# Nanobody variants against an Actinomycetes N-acetyltransferase

The target is an N-acetyltransferase from Actinomycetes, or possibly one domain of it: MAQDSADARVELNADKYRYELYVGDKLAGFAQYHDSGNRVVFTHSEVDEAFAGRGLGKVLAGGALDDAVAREKVIVPLCPFIAAYLRKNLDTYKGHIEAPPEGGRS

The starting nanobody, numbered sequentially along its chain: EVQLLESGGGEVQPGGSLRLSCAASGFTSSDSVSSWYRQAPGKQREWVSTIFGGDLTLYAESVKGRFTISRDNAKNTLYLQMSSLRAEDTAVYYCAKLDYDGYYKPSYPDIHYYWGQGTLVTVKP

All structures and binding outcomes here are predicted by computation, and none is measured.

## Trial 1: F52L + G53N + Y113M

With F52L + G53N + Y113M, predicted binding is much weaker than for the starting design, which remains the baseline. Before mutation, Phe52 in the binder's CDR2 rests against target Pro77 and Ile97, while the neighboring Gly53 only grazes the surface. Tyr113 in CDR3 hydrogen-bonds to target Arg39 and lies against Pro100 and Pro101. Losing two aromatic rings may be costly, but the variant has no reliable pose to show which mutation matters.

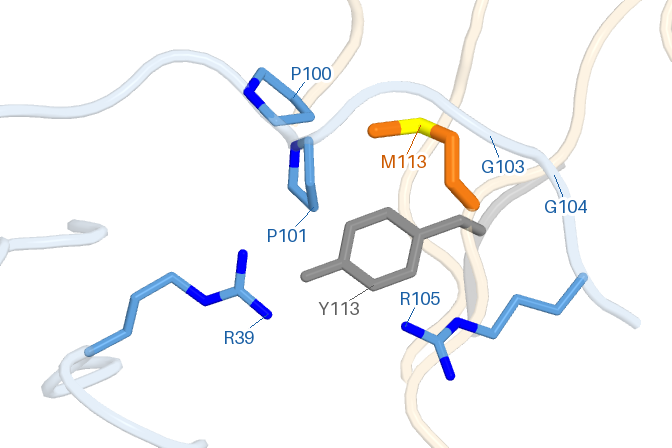
Y113M is overlaid on the baseline pose near target Arg39, Pro100 and Pro101, with the old side chain gray, the new one orange and target residues blue. Throughout, dashed lines are the polar contacts of just the one model drawn; the discussion ignores those that don't recur across predictions.

## Trial 2: D31N + F52H + Y114N

D31N + F52H + Y114N makes predicted binding far weaker and leaves the binder's placement uncertain. In the baseline, Asp31 in CDR1 skims target Leu78 and Pro80, and Tyr114 in CDR3 just reaches target Ser106. Binder Phe52 has the firmest contacts of the three, and the more polar histidine may suit its nonpolar partners poorly, though that effect is not isolated.

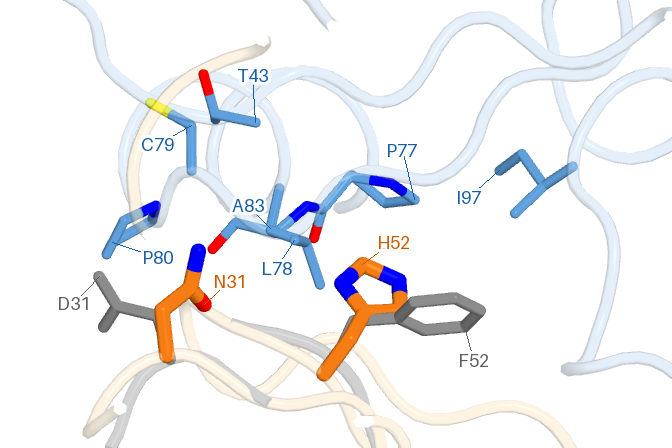
F52H and D31N are overlaid on the baseline pose near target Pro77, Leu78, Pro80 and Ile97.

## Trial 3: I111F

The single mutation I111F gives much weaker predicted binding. Ile111 in CDR3 sits against His34 and Val41 on the target's strands. Phenylalanine keeps the hydrophobic character but replaces a branched chain with a larger, flat ring. This baseline may not accommodate the new shape, although there is no dependable model of the complex to confirm that.

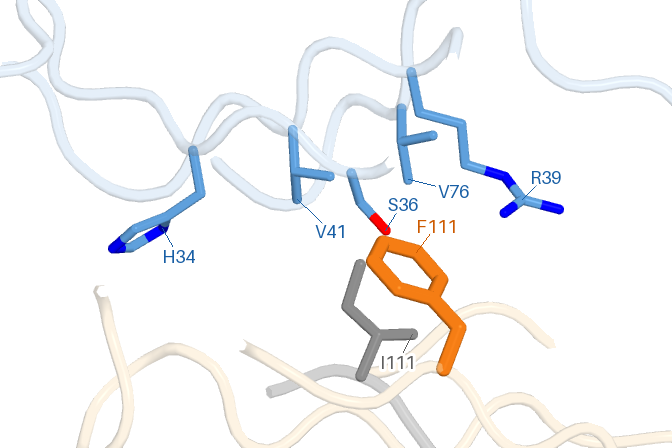
I111F is shown beside target His34, Arg39 and Val41.

## Trial 4: Y100F + Y103R

Predicted binding is weaker with Y100F + Y103R. Both CDR3 tyrosines contact target Thr43 in the baseline: Tyr103 also hydrogen-bonds to its backbone, and Tyr100 also meets target His34 and Leu78. One mutation removes only a hydroxyl, while the other trades a ring for a flexible, charged chain. Either could unsettle this patch, and the variant cannot be placed with confidence.

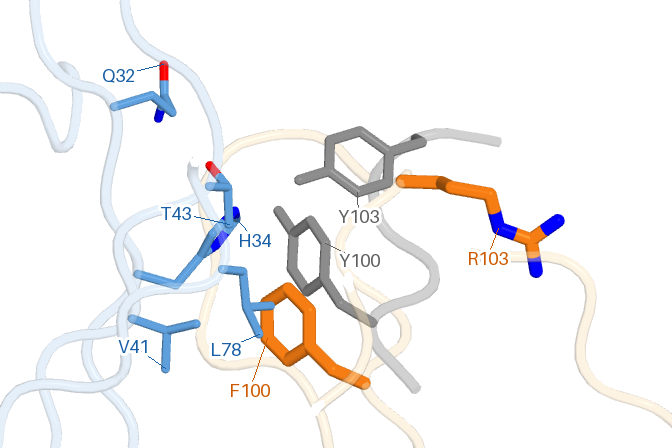
Y100F and Y103R appear with target Gln32, His34, Thr43 and Leu78.

## Trial 5: T50E + F52Y + G54V

Changing CDR2 with T50E + F52Y + G54V leaves predicted binding far weaker, without a trustworthy pose. In the baseline, binder Thr50 leans on target Pro100, and the backbone of binder Gly54 hydrogen-bonds to target Arg87. Possible costs include a charge beside a nonpolar proline, an unpaired hydroxyl at position 52 and a more restricted backbone at 54. The trial cannot separate them.

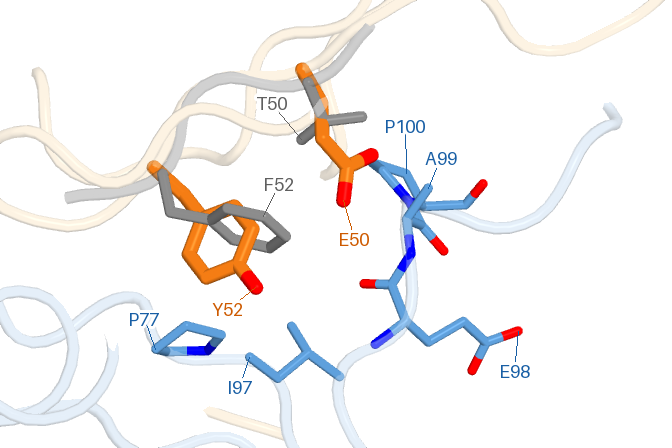
F52Y and T50E are superimposed on the baseline pose near target Pro77, Ile97 and Pro100.

## Trial 6: D31R

D31R alone makes predicted binding much weaker. Binder Asp31 has only marginal contact with target Leu78 and Pro80, and the variant yields no reliable pose, so the contacts do not explain the size of the loss. Arginine's length or opposite charge may be responsible.

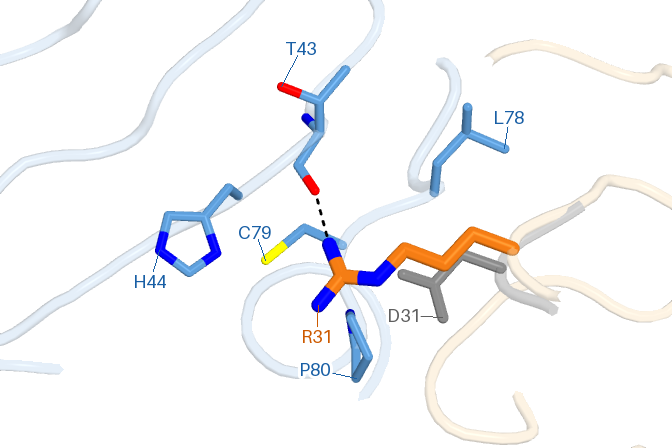
D31R is drawn near target His44, Leu78 and Pro80.

## Trial 7: T50I + G54M + L98Y

With T50I + G54M + L98Y, predicted binding is stronger, and all three mutations enter the baseline. The binder shifts on the target, and its Ile50 meets target Ala99 where threonine met Pro100. Binder Met54 gives up glycine's backbone hydrogen bond to target Arg87 but reaches Pro80 and Ala84 on the target helix. Tyr98 in CDR3 keeps leucine's contact with target Leu78.

Elsewhere, binder Tyr103 loses its hydrogen bond to target Thr43 and gains contact with His44. Binder Tyr113 gains a hydrogen bond to the backbone of target Pro100, while framework Trp115 leaves target Gly104. Added nonpolar packing is a plausible cause of the gain, but no single mutation can be credited.

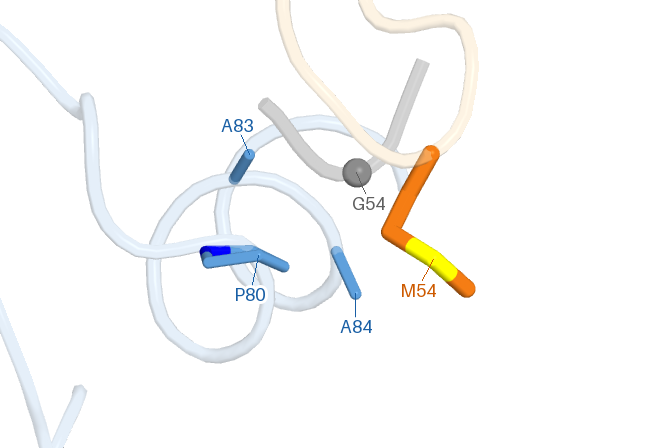
G54M is shown with target Pro80, Ala83 and Ala84.

## Trial 8: F52R

Against the new baseline, F52R gives far weaker predicted binding. Binder Phe52 still lies against target Pro77 and Ile97 before the change, and afterward no credible pose emerges. Because this mutation stands alone, it shows that position 52 matters in its own right. Those nonpolar partners probably offer little to compensate for stripping water from a charged side chain.

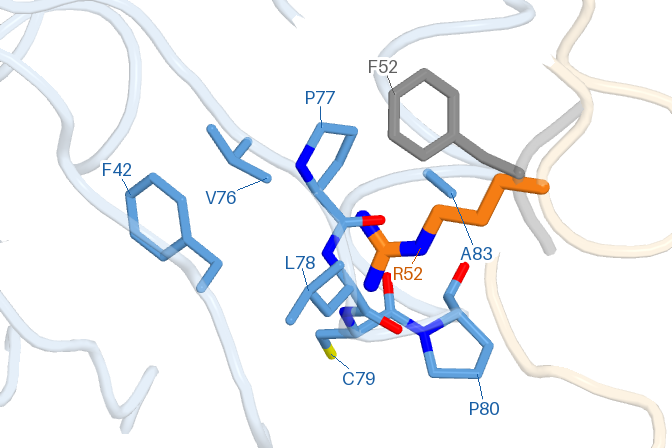
F52R is overlaid on the baseline pose near target Pro77, Leu78 and Ala83.

## Trial 9: M54G

M54G leaves predicted binding about the same, so the baseline keeps methionine. Glycine loses the packing against target Pro80 and Ala84 and only brushes Arg87, while binder Phe52 loses contact with target Ile97. The methionine's contacts therefore seem to bring little net benefit: a side chain can touch the target without improving the design.

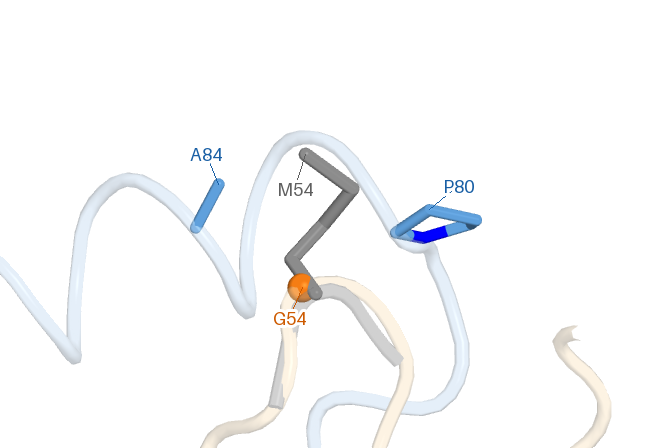
M54G appears beside target Pro80 and Ala84.

## Trial 10: L56E + Y103T + I111Q

Predicted binding becomes much weaker with L56E + Y103T + I111Q. In the baseline, Leu56 in CDR2 nestles against Ala83, Leu86 and Arg87 on the target helix. Binder Tyr103 contacts target His44 and makes a backbone hydrogen bond to Gln32, and binder Ile111 meets target His34 and Pro101. The mutations remove nonpolar surface at all three sites, which may explain why the variant has no well-defined pose.

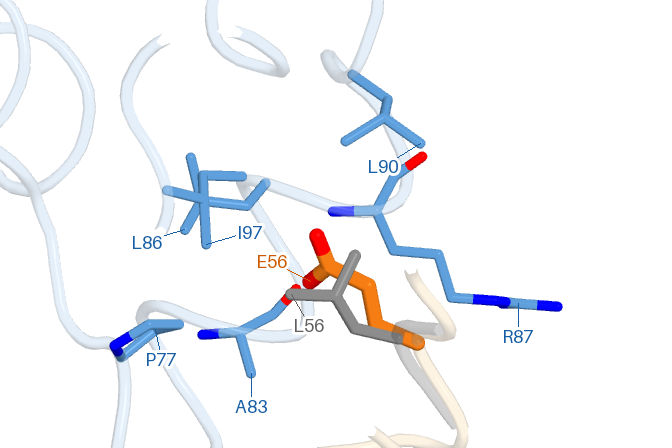
L56E is superimposed on the baseline pose near target Ala83, Leu86 and Arg87.

## Trial 11: M54G + I111Y + H112R

For M54G + I111Y + H112R, predicted binding is far weaker and the pose is unresolved. Removing the binder's Met54 was tolerated alone, so suspicion falls on the CDR3 mutations. Tyrosine brings a ring and a polar hydroxyl to the site where isoleucine meets target His34 and Pro101. Binder His112 has no consistent target contact, but arginine there could alter the loop.

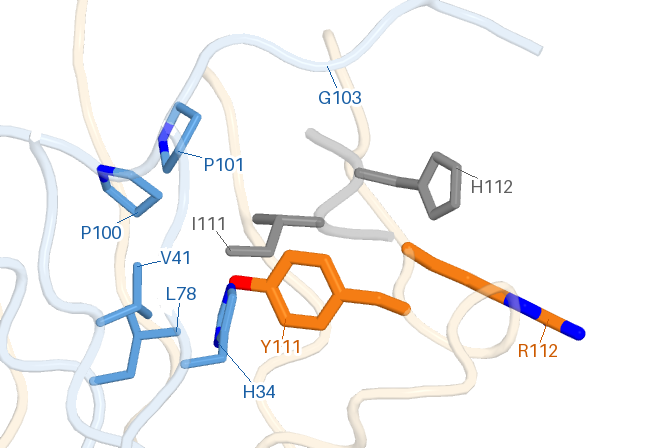
I111Y and H112R are overlaid on the baseline pose near target His34, Val41 and Pro101.

## Trial 12: F52W

F52W results in much weaker predicted binding, with no reliable placement of the binder. Tryptophan is aromatic like phenylalanine, but it is larger and carries a polar NH group. Aromatic character alone is apparently insufficient beside target Pro77 and Ile97, which suggests that this site selects for size and shape too.

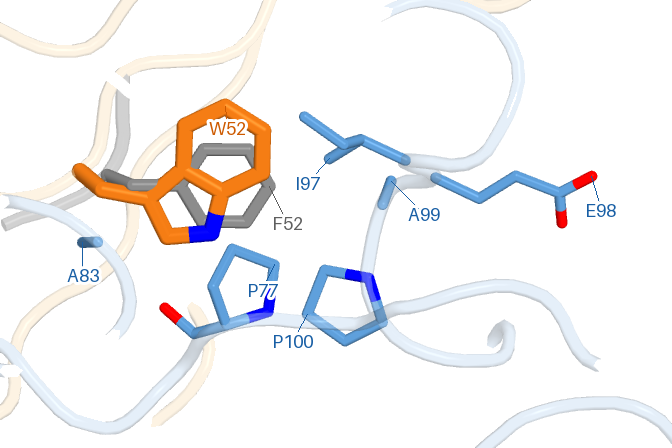
F52W is laid over the baseline pose near target Pro77, Ile97 and Pro100.

## Trial 13: S34L + M54G

S34L + M54G makes predicted binding stronger, and both mutations are carried forward. Binder Gly54 gives up methionine's packing on target Pro80 and Ala84, keeping only faint contact with Ala84 and Arg87. Binder Phe52 loses target Ile97, and binder Tyr113 loses its hydrogen bond to target Pro100.

Since M54G alone made little difference on the same baseline, the gain points to S34L. Neither serine nor leucine at this CDR1 position steadily touches the target, so the contacts offer no explanation. Leucine may improve packing inside the nanobody and support its loops.

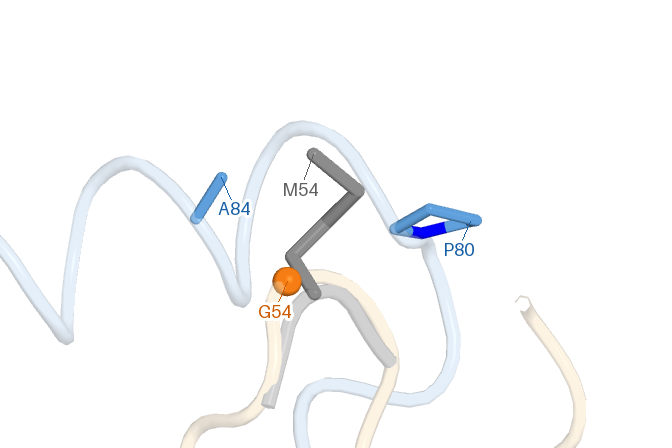
M54G is drawn with target Pro80 and Ala84.

## Trial 14: Y98L

With Y98L, predicted binding is stronger, and the original leucine returns to the baseline. Binder Tyr98 now rests against target Pro100, and leucine keeps that partner, so the contacts do not distinguish them. The smaller, wholly nonpolar side chain may fit more easily. A mutation that arrives in a favorable group, as L98Y did, need not be favorable itself.

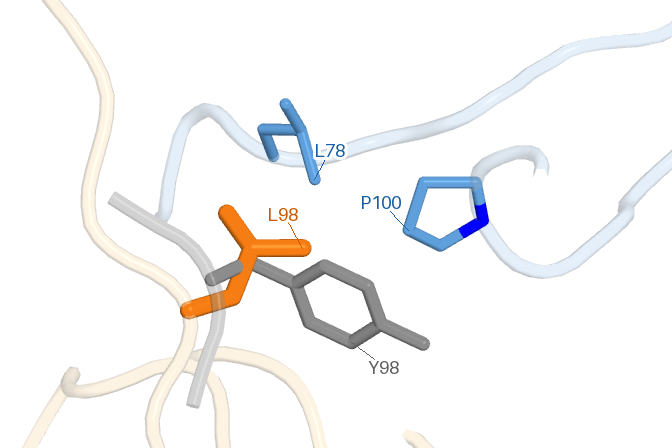
Y98L is shown near target Leu78 and Pro100.

## Trial 15: L98W + Y113S

L98W + Y113S leaves predicted binding far weaker and the pose in doubt. In the baseline, binder Leu98 presses against target Pro100, while binder Tyr113 skims the target loop from Pro100 to Gly103. Tryptophan may crowd a site that already prefers leucine to tyrosine, or serine may be too short to cover the loop.

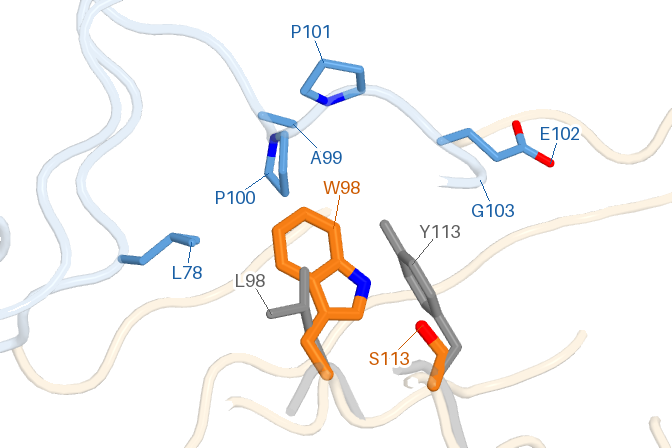
L98W and Y113S are overlaid on the baseline pose near target Leu78, Pro100, Pro101 and Glu102.

## Trial 16: D55A

Predicted binding is essentially unchanged by D55A, and the baseline keeps aspartate. Asp55 in CDR2 hardly reaches target Arg87, whereas alanine sits against it. The new contact may offset a weak charge attraction that is lost, or neither may matter much.

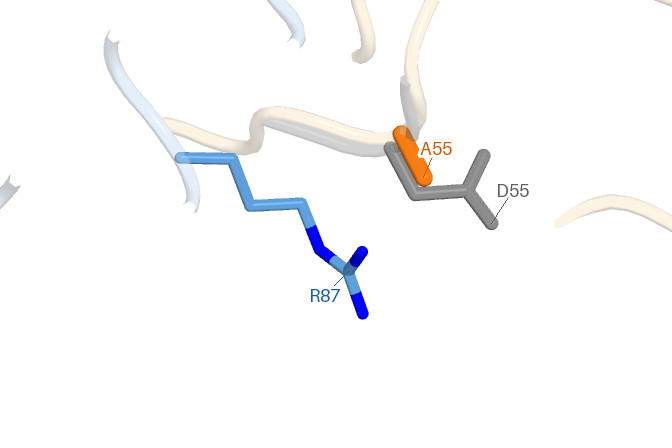
D55A appears next to target Arg87.

## Trial 17: I111F

On this baseline, I111F gives stronger predicted binding and is kept. Binder Ile111 now only grazes target Gly104, whereas phenylalanine reaches Val41, Pro100 and Pro101, bridging a target strand and loop. That packing appears to outweigh a lost contact between binder Tyr104 and target Tyr17.

The same mutation made predicted binding much weaker in trial 3. The two baselines differ only by S34L + T50I, so one or both of these changes alter what position 111 accepts, perhaps by repositioning CDR3.

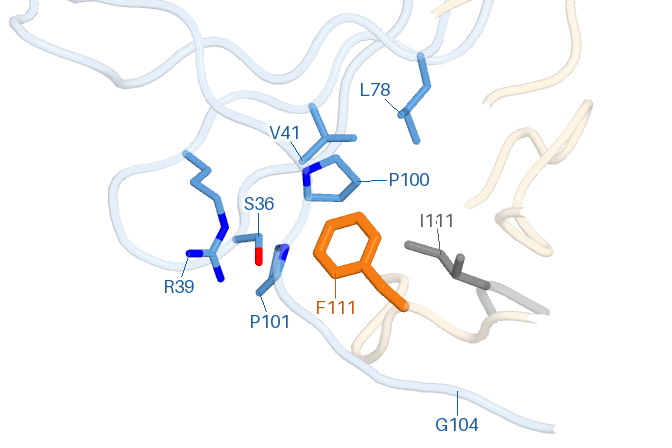
I111F is shown with target Val41, Pro100, Pro101 and Gly104.

## The final design: S34L + T50I + I111F

The best design overall carries S34L + T50I + I111F, and its predicted binding is far stronger than that of the starting nanobody, with a confidently modelled interface.

Its sequence is: EVQLLESGGGEVQPGGSLRLSCAASGFTSSDSVLSWYRQAPGKQREWVSIIFGGDLTLYAESVKGRFTISRDNAKNTLYLQMSSLRAEDTAVYYCAKLDYDGYYKPSYPDFHYYWGQGTLVTVKP

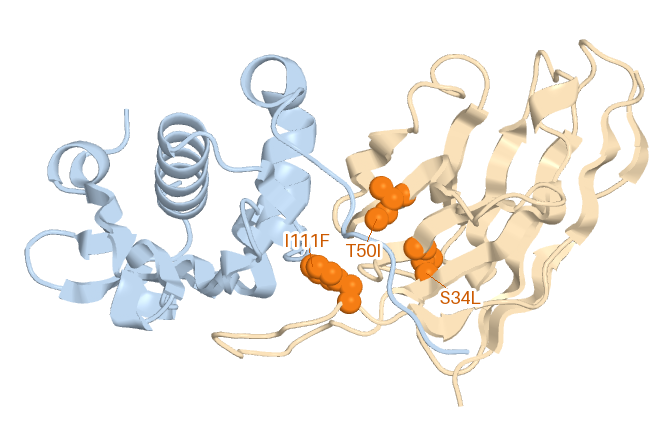
The whole final complex shows the target in pale blue and the binder in pale orange, with side chains that differ from the start as orange spheres.

## What this target wants from a binder

The predictions favor closely fitted nonpolar side chains over the target's Pro77, Leu78 and the loop from Ile97 to Pro101. In CDR2, Ile50 covers target Ala99 and Pro100, Phe52 meets target Pro77 and Pro100, Leu56 lies on the helix and Leu58 contacts target Ile97. Binder Val33, Leu98 and Tyr100 gather around target Leu78. Phenylalanine is favored at binder position 111 with Leu34 and Ile50 in place, and Leu34 seems to act indirectly.

Polar contacts complete the modelled interface. The CDR3 backbone hydrogen-bonds to target Gln32 and His34, binder Gly54 to target Arg87, and binder Tyr113 to the backbone of target Pro100 and Pro101. Framework Arg45 forms a salt bridge with target Glu102.

On the binder, the predictions tolerate glycine or methionine at 54 and aspartate or alanine at 55. They disfavor arginine at 31, tyrosine in place of Leu98, and every tested variant that replaces Phe52. Less certainly, because the mutations came in groups, they favor keeping the tyrosines at 100, 103 and 113, and avoiding glutamate at 50 and 56 and polar side chains at 111.